A lone tyrosine sits among the lysines and hydrophobic side chains of our binding site, on a helix beside a β-strand. It belongs to a universal stress protein from a Candidatus Bathyarchaeota archaeon.

Here is the target: MFSKILYPTDFSETSKKAVKYLRKLRKAGTKEVIVLYVIDEHELSMMVEGCGWLGRDPAECLEELERRQREIAEKELKKIKEELETVGINVKTLIGKGTPYKKIIEIAEKENVTLIVMGSHGKGVLKELLIGSVSENVIRHTKKPVLIVR

And here is our starting minibinder, 84 residues long: GPPESPDFELVIPEEELAELAAELAESSGDPEELEAALEDAEAFLELFRVLYEDIDEEDYEEAARAFRAALRRYYRRYRRRRRR

The two are predicted to dock like this:
């Protein structure tokens, strides 16, 4: 049933804890994991505004910032792919661009995954900290089961 | 070693639970359909078992009971809507 999984990551410590559970899910029959990084268009837009304040051309700045994010993401995704492949999981890596939670849900549907595995940023007991906005929105809007790792 | 507390949560959407409950209710007169619906429910329970492998058996049992209870609630809700 849970043979194909979407693992969206922002390369944070909390997100990296999810790899432990992806290894466990191999025992439950998981055969394929899609590892997804989403370039956040809102954050990118805010960084481009900063370039304008420093007198740089916004179009050139946007192209450079996105290229650098893709290069970093490719390196990090390769590390995760290699780690998961050591336990016999087929791994596909993707870089998306847009609003993170919307892209996560879109890809989960397009790829027909049966489980989304993602980190939460430090929500201990419910009364102390909020779940991250990306994770909260994915849970609120997806039709797929979600494994949240704290 | 000592049992560990869960540092994860499995969130099953209400739509997924409602769909599974509907399958169980609609399949009650057809053994093949009922068996398939039960297998889907058992797949979730097996997922819980794998995730709770290193966790206190009581925590696994609580999670499994909560899942079955939620599924039973949606089953009753589905049956009420079909009664006119």
């Amino acid at each position: 049933m849970f043979s194909k999984i979407l693992y969206p990551t922002d390369f944070s410590e909390t997100s990296k804890k999810a790899v432990k559970y992806l290894r466990k899910l191999r025992k439950a029959g998981t055969k394929e994991v899609i590892v997804l990084y989403v370039i956040d268009e809102h954050e990118l837009s805010m960084m481009v505004e900063g370039c304008g304040w420093l007198g740089r051309d916004p179009a050139e700045c946007l192209e450079e910032l996105e290229r650098r994010q893709r290069e970093i993401a490719e390196k990090e995704l390769k590390k995760i792919k290699e780690e998961l492949e050591t336990v016999g999981i087929n791994v596909k890596t993707l870089i998306g661009k847009g609003t993170p939670y919307k892209k996560i849900i879109e890809i989960a549907e397009k790829e027909n995954v049966t489980l989304i595995v993602m980190g939460s940023h430090g929500k201990g007991v419910l009364k102390e900290l909020l779940i991250g906005s990306v994770s909260e929105n994915v849970i609120r809007h997806t039709k797929k089961p979600v494994l949240i790792v704290r | 070693g000592p049992p560990e507390s869960p540092d994860f949560e499995l969130v099953i959407p209400e739509e997924e639970l409602a769909e599974l409950a509907a399958e169980l209710a609609e399949s009650s007169g057809d053994p093949e359909e009922l068996e398939a619906a039960l297998e889907d429910a058992e797949a979730f329970l097996e997922l819980f078992r794998v995730l709770y492998e290193d966790i206190d058996e009581e925590d696994y049992e609580e999670a499994a009971r909560a899942f079955r209870a939620a599924l039973r609630r949606y089953y009753r809700r589905y049956r009420r809507r079909r009664r006119r």

Every structure and binding outcome here is a computational estimate, and none has been measured.

The binder pairs a short strand, residues 8 to 11, with the target's strand, while its second helix covers the neighbouring surface. We edit only the binder, comparing each mutant with the best design so far, the reference.

## Mutant 1

We begin with Asp7Leu, Phe8Tyr and Glu9His. Asp7 hydrogen-bonds to target Tyr21, Phe8 lies against target Tyr21 and Leu147, and Glu9 forms a salt bridge with target Arg150. Predicted affinity decreases sharply, and no reliable bound arrangement emerges. Losing two acidic partners could be responsible, as could putting a hydroxyl into a hydrophobic contact.

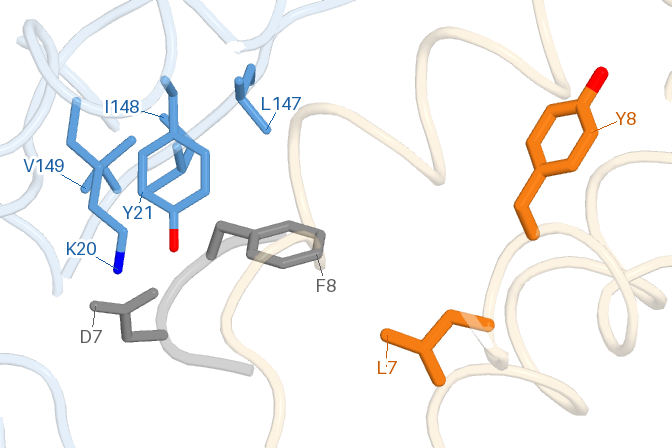
Phe8Tyr and Asp7Leu are overlaid on the reference pose, with old side chains gray, new ones orange, and target residues, including Tyr21 and Leu147, blue. The close-ups each come from a single predicted structure, whose polar contacts are dashed; some don't hold up in repeat predictions, and the text doesn't count them.

## Mutant 2

Now take Leu10Glu, Leu47Phe and Leu51Ile. Leu10 and Leu51 both touch target Leu147, while Leu47 meets target Phe2. The result is a large decrease in predicted affinity, with the binder's placement uncertain. Burying a charge beside a leucine is usually costly, so Glu10 is a plausible cause, though the helix edits may contribute.

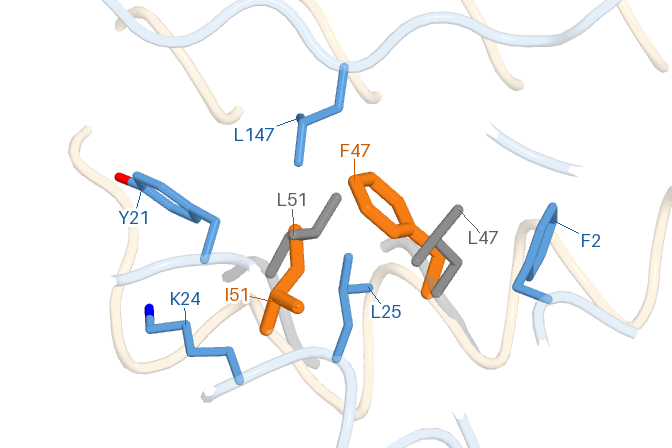
Leu47Phe and Leu51Ile are superimposed on the reference near target Phe2 and Leu147.

## Mutant 3

Leu10Phe enlarges a neighbour of target Leu147. With it come Ala43Gln and Phe44Leu, where both old residues touch target Met1, and Phe44 also reaches target Phe2 and Pro145. Predicted affinity falls steeply, leaving no trustworthy pose. Perhaps the larger residues crowd the interface while the smaller one leaves a gap.

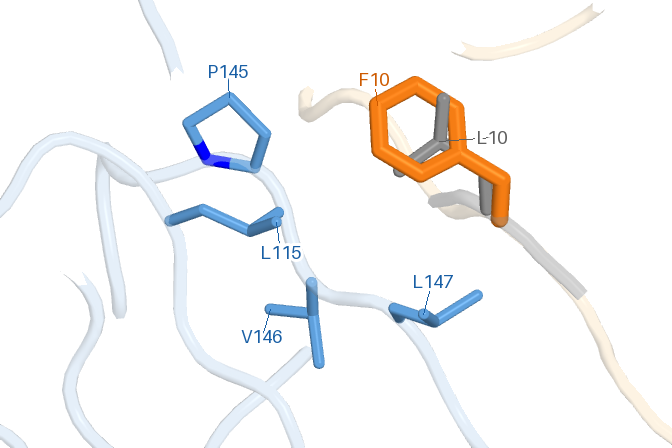
Leu10Phe appears beside target Leu115, Pro145 and Leu147.

## Mutant 4

What about Phe8Ala, Leu10Ile and Glu16Gln? Phe8 and Leu10 share target Leu147, and Glu16 only grazes target Met1, Lys143 and Pro145. Predicted affinity decreases.

Ala8 touches target Tyr21 and Val149 but misses Leu147, which Ile10 only brushes. Gln16 settles against target Pro145, and the second helix shifts some contacts. Thinner coverage of Leu147 is the likely cost: alanine is short, and isoleucine carries its branch nearer the backbone than leucine does.

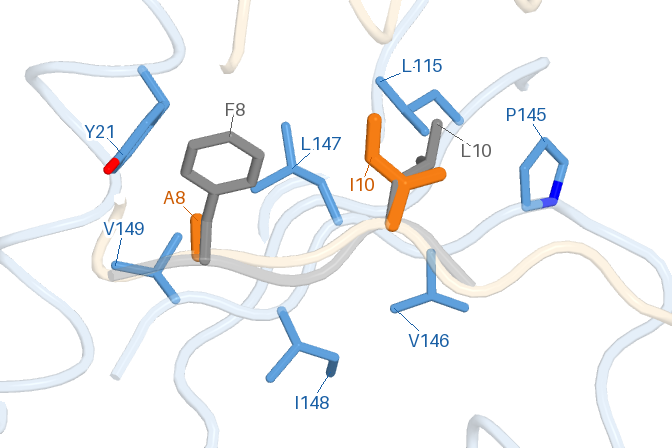
Phe8Ala and Leu10Ile are shown with target Tyr21, Leu147 and Val149.

## Mutant 5

Phe8Tyr, Leu10Val and Leu51Ser each replace a residue resting on target Leu147. Here predicted affinity decreases greatly, and the complex cannot be modelled with confidence. Shorter side chains and added hydroxyls probably make poor surroundings for that nonpolar leucine.

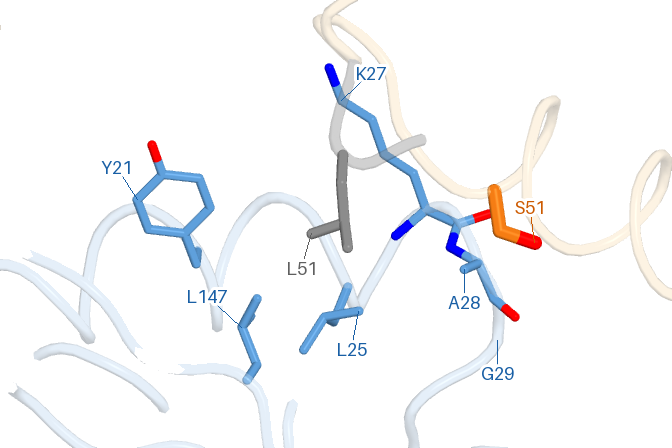
Leu51Ser is laid onto the reference pose near target Tyr21, Leu25 and Leu147.

## Mutant 6

Next come Glu9Met, Leu10Trp and Phe44Met. On the target, Glu9 pairs with Arg150, Leu10 touches Leu147, and Phe44 spans Met1, Phe2 and Pro145. We get a large drop in predicted affinity and no dependable structure. The missing charge, the bulky tryptophan and the exchange of a flat ring for a flexible chain are all candidates.

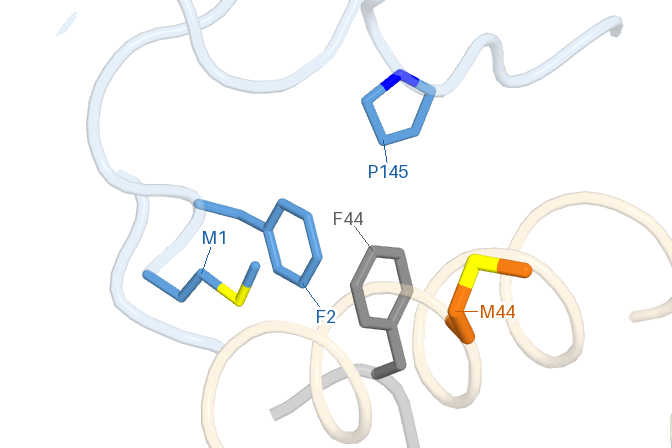
Phe44Met is overlaid on the reference beside target Met1, Phe2 and Pro145.

## Mutant 7

This mutant combines Phe8Tyr, Glu15Pro and Glu53Lys. Phe8 contacts target Tyr21 and Leu147, Glu15 skims target Lys143, and Glu53 forms a salt bridge with target Lys27. Predicted affinity decreases sharply, and the pose is unresolved. Lys53 may repel the lysine that glutamate attracted. Notice, too, that Phe8Tyr keeps accompanying large losses, although never as the only edit.

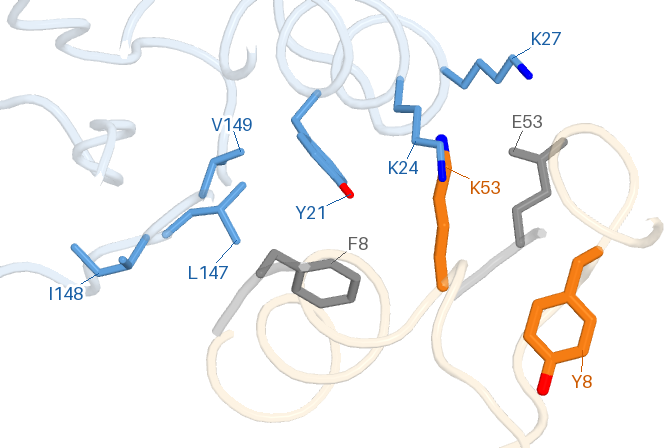
Phe8Tyr and Glu53Lys are placed on the reference pose with target Tyr21, Lys27 and Leu147.

## Mutant 8

Consider Val11Ile, Glu16Met and Asp59Tyr. Val11 touches target Ile139 and makes a backbone hydrogen bond to target Val146. Glu16 has only glancing contacts, and Asp59 has no lasting ones. Predicted affinity increases, so all three edits enter the reference.

Ile11 keeps both interactions, Met16 rests on target Pro145, and binder Phe8 now also reaches target Val149. Tyr59 finds no steady partner. Isoleucine preserves the branching that suits a strand while adding a carbon, and methionine offers proline a nonpolar surface. Either could explain the gain.

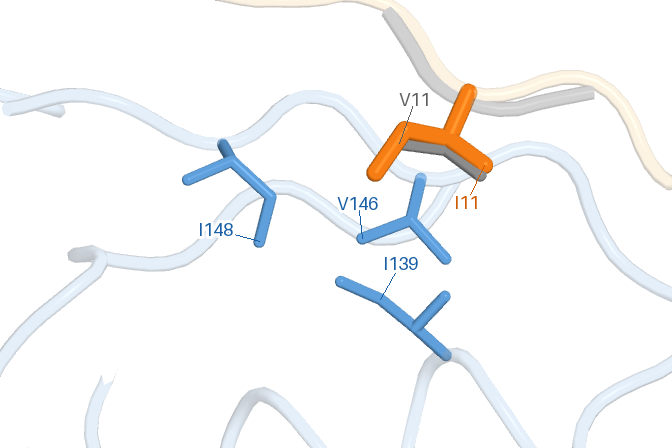
Val11Ile is shown with target Ile139, Val146 and Ile148.

## Mutant 9

On this new reference we try Pro6Ala, Glu9Lys and Ala41Val. Of the old residues, only Glu9 steadily engages the target, through Arg150 and the backbone of Ile148. Predicted affinity goes down.

Lys9 retains the backbone bond but loses the salt bridge, Ala6 brushes Arg150, and binder Asp7 lets go of target Tyr21. Those losses may together outweigh new contacts with target Lys143 and Ala28.

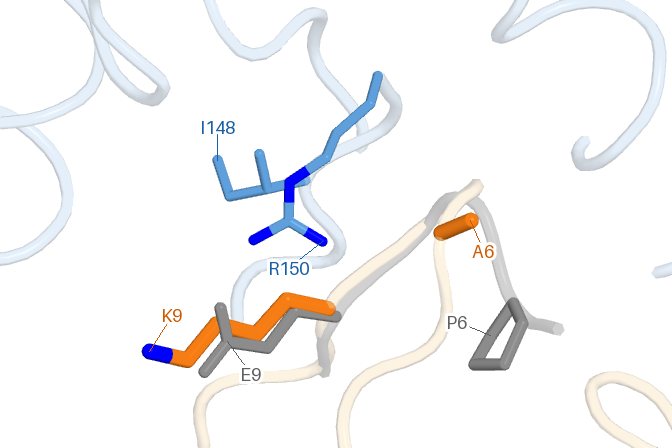
Glu9Lys and Pro6Ala appear beside target Ile148 and Arg150.

## Mutant 10

Glu9Lys again replaces the partner of target Arg150, now with Glu15Ala and Arg77Glu. Glu15 lightly touches target Lys143, while Arg77 has no stable contact. Predicted affinity is essentially unchanged, and we keep the reference.

The salt bridge goes, as does the light contact at position 15. Binder Asp7 stops leaning on target Tyr21 but keeps its hydrogen bond. Apparently the bridge can be spared in this setting, or the other edits compensate.

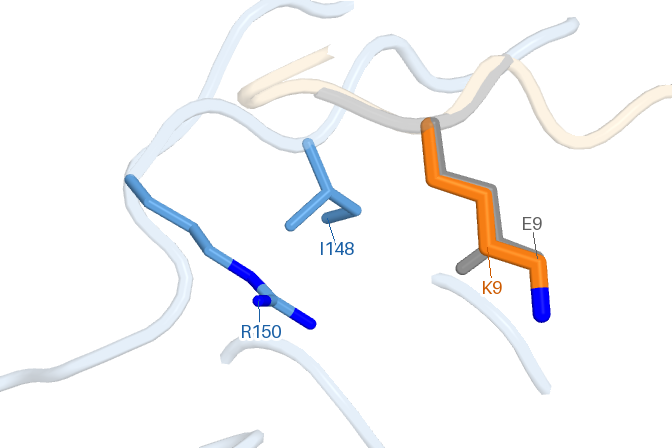
Glu9Lys is drawn with target Ile148 and Arg150.

## Mutant 11

Leu10Lys, Met16Phe and Asp54Asn change the partners of target Leu147, Pro145 and Lys24, respectively. A steep decrease in predicted affinity follows, without a credible pose. Lysine brings a charge to a hydrophobic contact, and asparagine removes the charge behind a salt bridge. Both plausibly hurt, and we cannot separate out the phenylalanine.

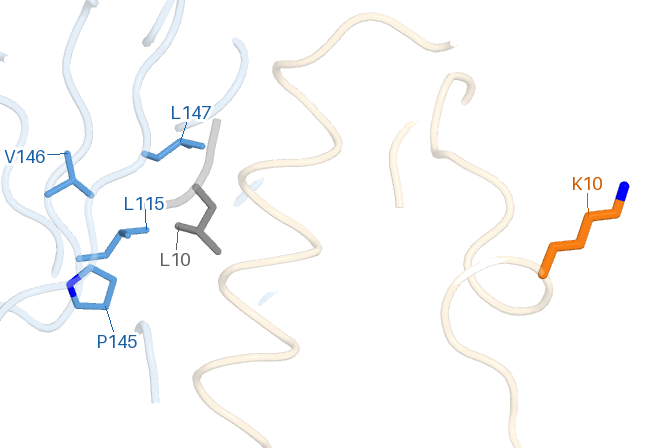
Leu10Lys is superimposed on the reference near target Leu115, Pro145 and Leu147.

## Mutant 12

Now we have Glu9Arg, Glu15Leu and Ala43Arg. On the target, Glu9 pairs with Arg150, Glu15 grazes Lys143, and Ala43 sits against Met1. Predicted affinity decreases greatly, and the binding geometry is uncertain. Since a positive charge at position 9 is tolerated in mutant 10, repulsion alone seems insufficient. An arginine may also be too large for position 43.

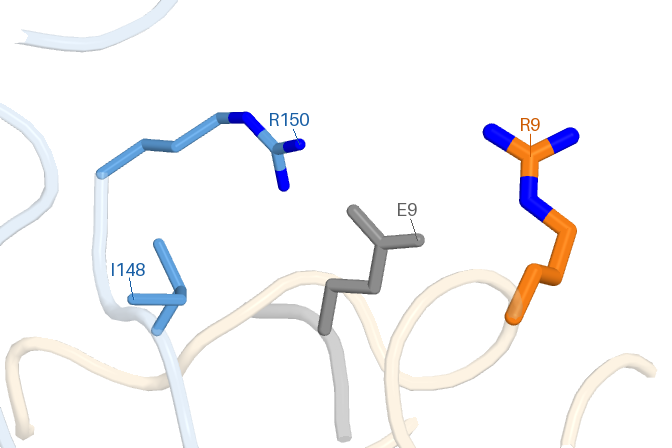
Glu9Arg is overlaid on the reference pose beside target Ile148 and Arg150.

## Mutant 13

Here the edits are Glu15Pro, Leu47Tyr and Leu51Met. Glu15 skims target Lys143, and the leucines touch target Phe2 and Leu147, respectively. Predicted affinity decreases.

Yet the new contacts look attractive. Tyr47 leaves Phe2 for target Leu25 and Ala28 and hydrogen-bonds to target Thr30. Met51 spans target Tyr21, Leu25 and Leu147, and Pro15 meets Lys143. However, binder Phe8, Leu10 and Ala43 lose their respective holds on target Val149, Leu147 and Met1. The longer side chains may gain their contacts by displacing more useful ones.

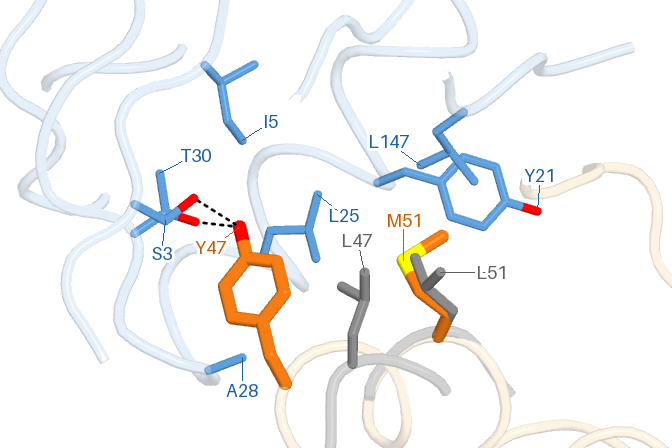
Leu47Tyr and Leu51Met are shown among target Tyr21, Leu25, Ala28, Thr30 and Leu147.

## Mutant 14

Glu46Arg, Phe48Leu and Ile55Tyr all replace residues with no persistent target contact. Predicted affinity increases, and this mutant becomes the reference.

Arg46 and Leu48 remain unengaged, but Tyr55 reaches from its loop to hydrogen-bond with target Tyr21, something an isoleucine side chain cannot do. That bond is the most visible explanation, although the other edits could act through overall charge or the binder's own packing.

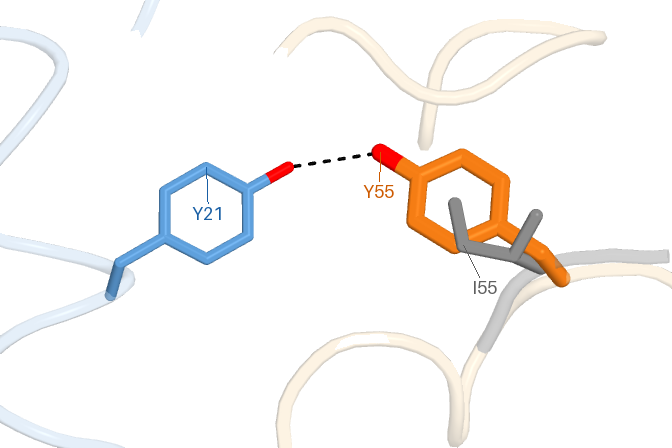
Ile55Tyr appears with target Tyr21.

## Mutant 15

From there we test Pro3Leu, Pro6Ala and Glu9Lys. Pro3 brushes target Lys20, Pro6 has no regular partner, and Glu9 pairs with target Arg150. The outcome is a decrease in predicted affinity.

Besides the lost Arg150 bridge, binder Asp7 gives up target Tyr21 and a salt bridge that the reference makes to Lys20. Binder Leu51 does gain contact with Tyr21. Prolines restrict a backbone, so removing them may loosen the loop that positions Asp7.

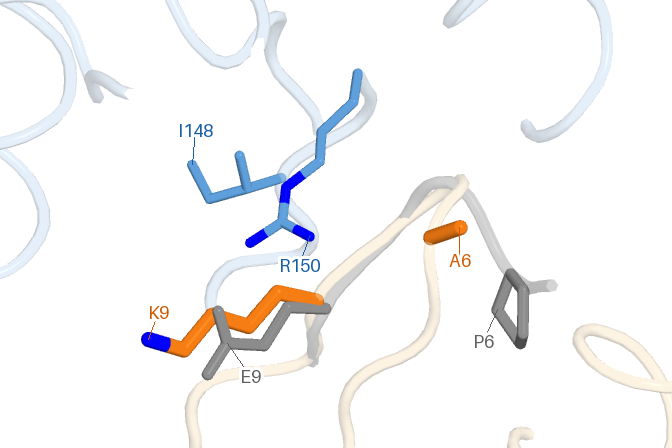
Glu9Lys and Pro6Ala are drawn near target Ile148 and Arg150.

## Mutant 16

Pro6Ala and Glu9Lys now come with Tyr74His. Glu9 holds target Arg150, while neither Pro6 nor Tyr74 consistently touches the target. Predicted affinity declines. Lys9 keeps only its backbone bond, and binder Tyr55 loses its hydrogen bond to target Tyr21. New packing between binder Glu53 and target Lys24 seems too little to compensate.

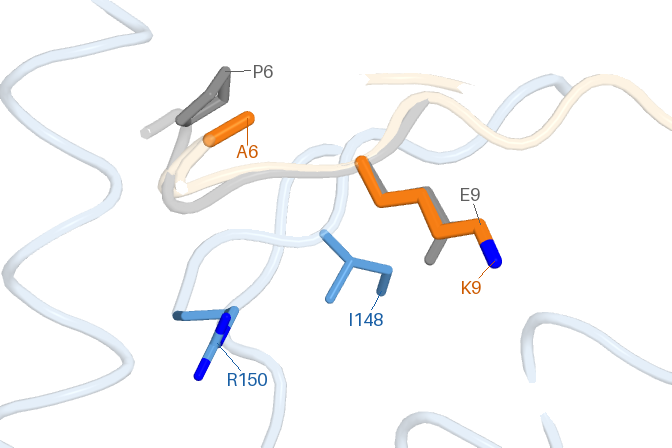
Target Ile148 and Arg150 are shown with Glu9Lys and Pro6Ala.

## Mutant 17

Take Pro2Leu, Glu9Lys and Ala25Tyr, where only Glu9, the partner of target Arg150, starts with a steady contact. Predicted affinity decreases. Again the salt bridge and the bond from binder Tyr55 to target Tyr21 disappear, and their joint loss may be the cost. The contacts do not explain why Tyr55 responds to these edits.

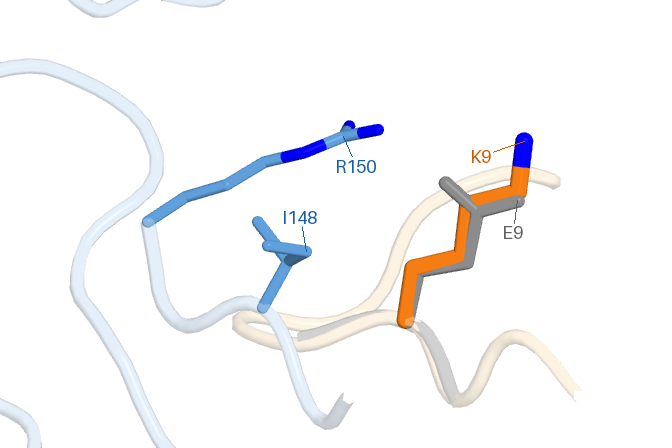
Glu9Lys appears alongside target Ile148 and Arg150.

## What the target wants

The best design is mutant 14, with predicted affinity far above the start. It carries Val11Ile, Glu16Met, Glu46Arg, Phe48Leu, Ile55Tyr and Asp59Tyr.

Its sequence is: GPPESPDFELIIPEEMLAELAAELAESSGDPEELEAALEDAEAFLRLLRVLYEDYDEEYYEEAARAFRAALRRYYRRYRRRRRR

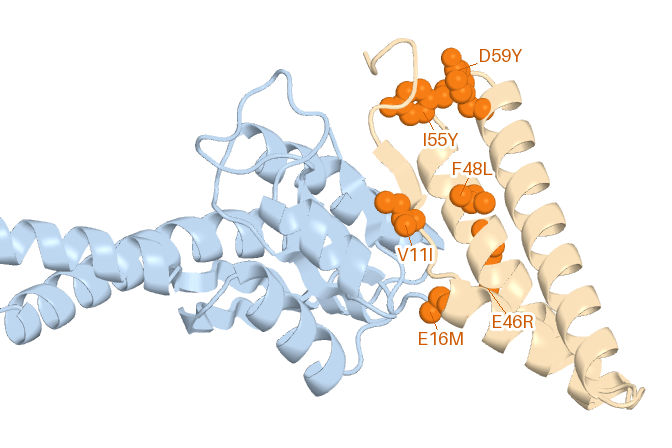
The final complex shows the target in pale blue and the binder in pale orange, with side chains that differ from the start as orange spheres.

Because the edits come in groups, preferences at single positions remain inferences. The predictions favor a paired strand backed by hydrophobic side chains: binder Phe8, Leu10 and Leu51 around target Leu147, and binder Ile11 against target Ile139. Nearby, they favor nonpolar Pro13, Met16 and Phe44 over target Pro145, a small Ala43 by target Met1, Leu47 on target Phe2, and Val50 against the target's helix.

Around that core, they favor acids at binder positions 7, 9, 53 and 54, facing target Lys20, Arg150, Lys27 and Lys24, though the acid at 9 can be spared in one combination. Target Tyr21 is best served by packing from Phe8 and hydrogen bonds from Asp7 and Tyr55.

The predictions disfavor combinations that put charge, bulk or β-branching at position 10, shrink Phe8 or give it a hydroxyl, place rings at position 47, or strip away the acidic rim. They also argue against buying new contacts at the expense of the packing around target Leu147.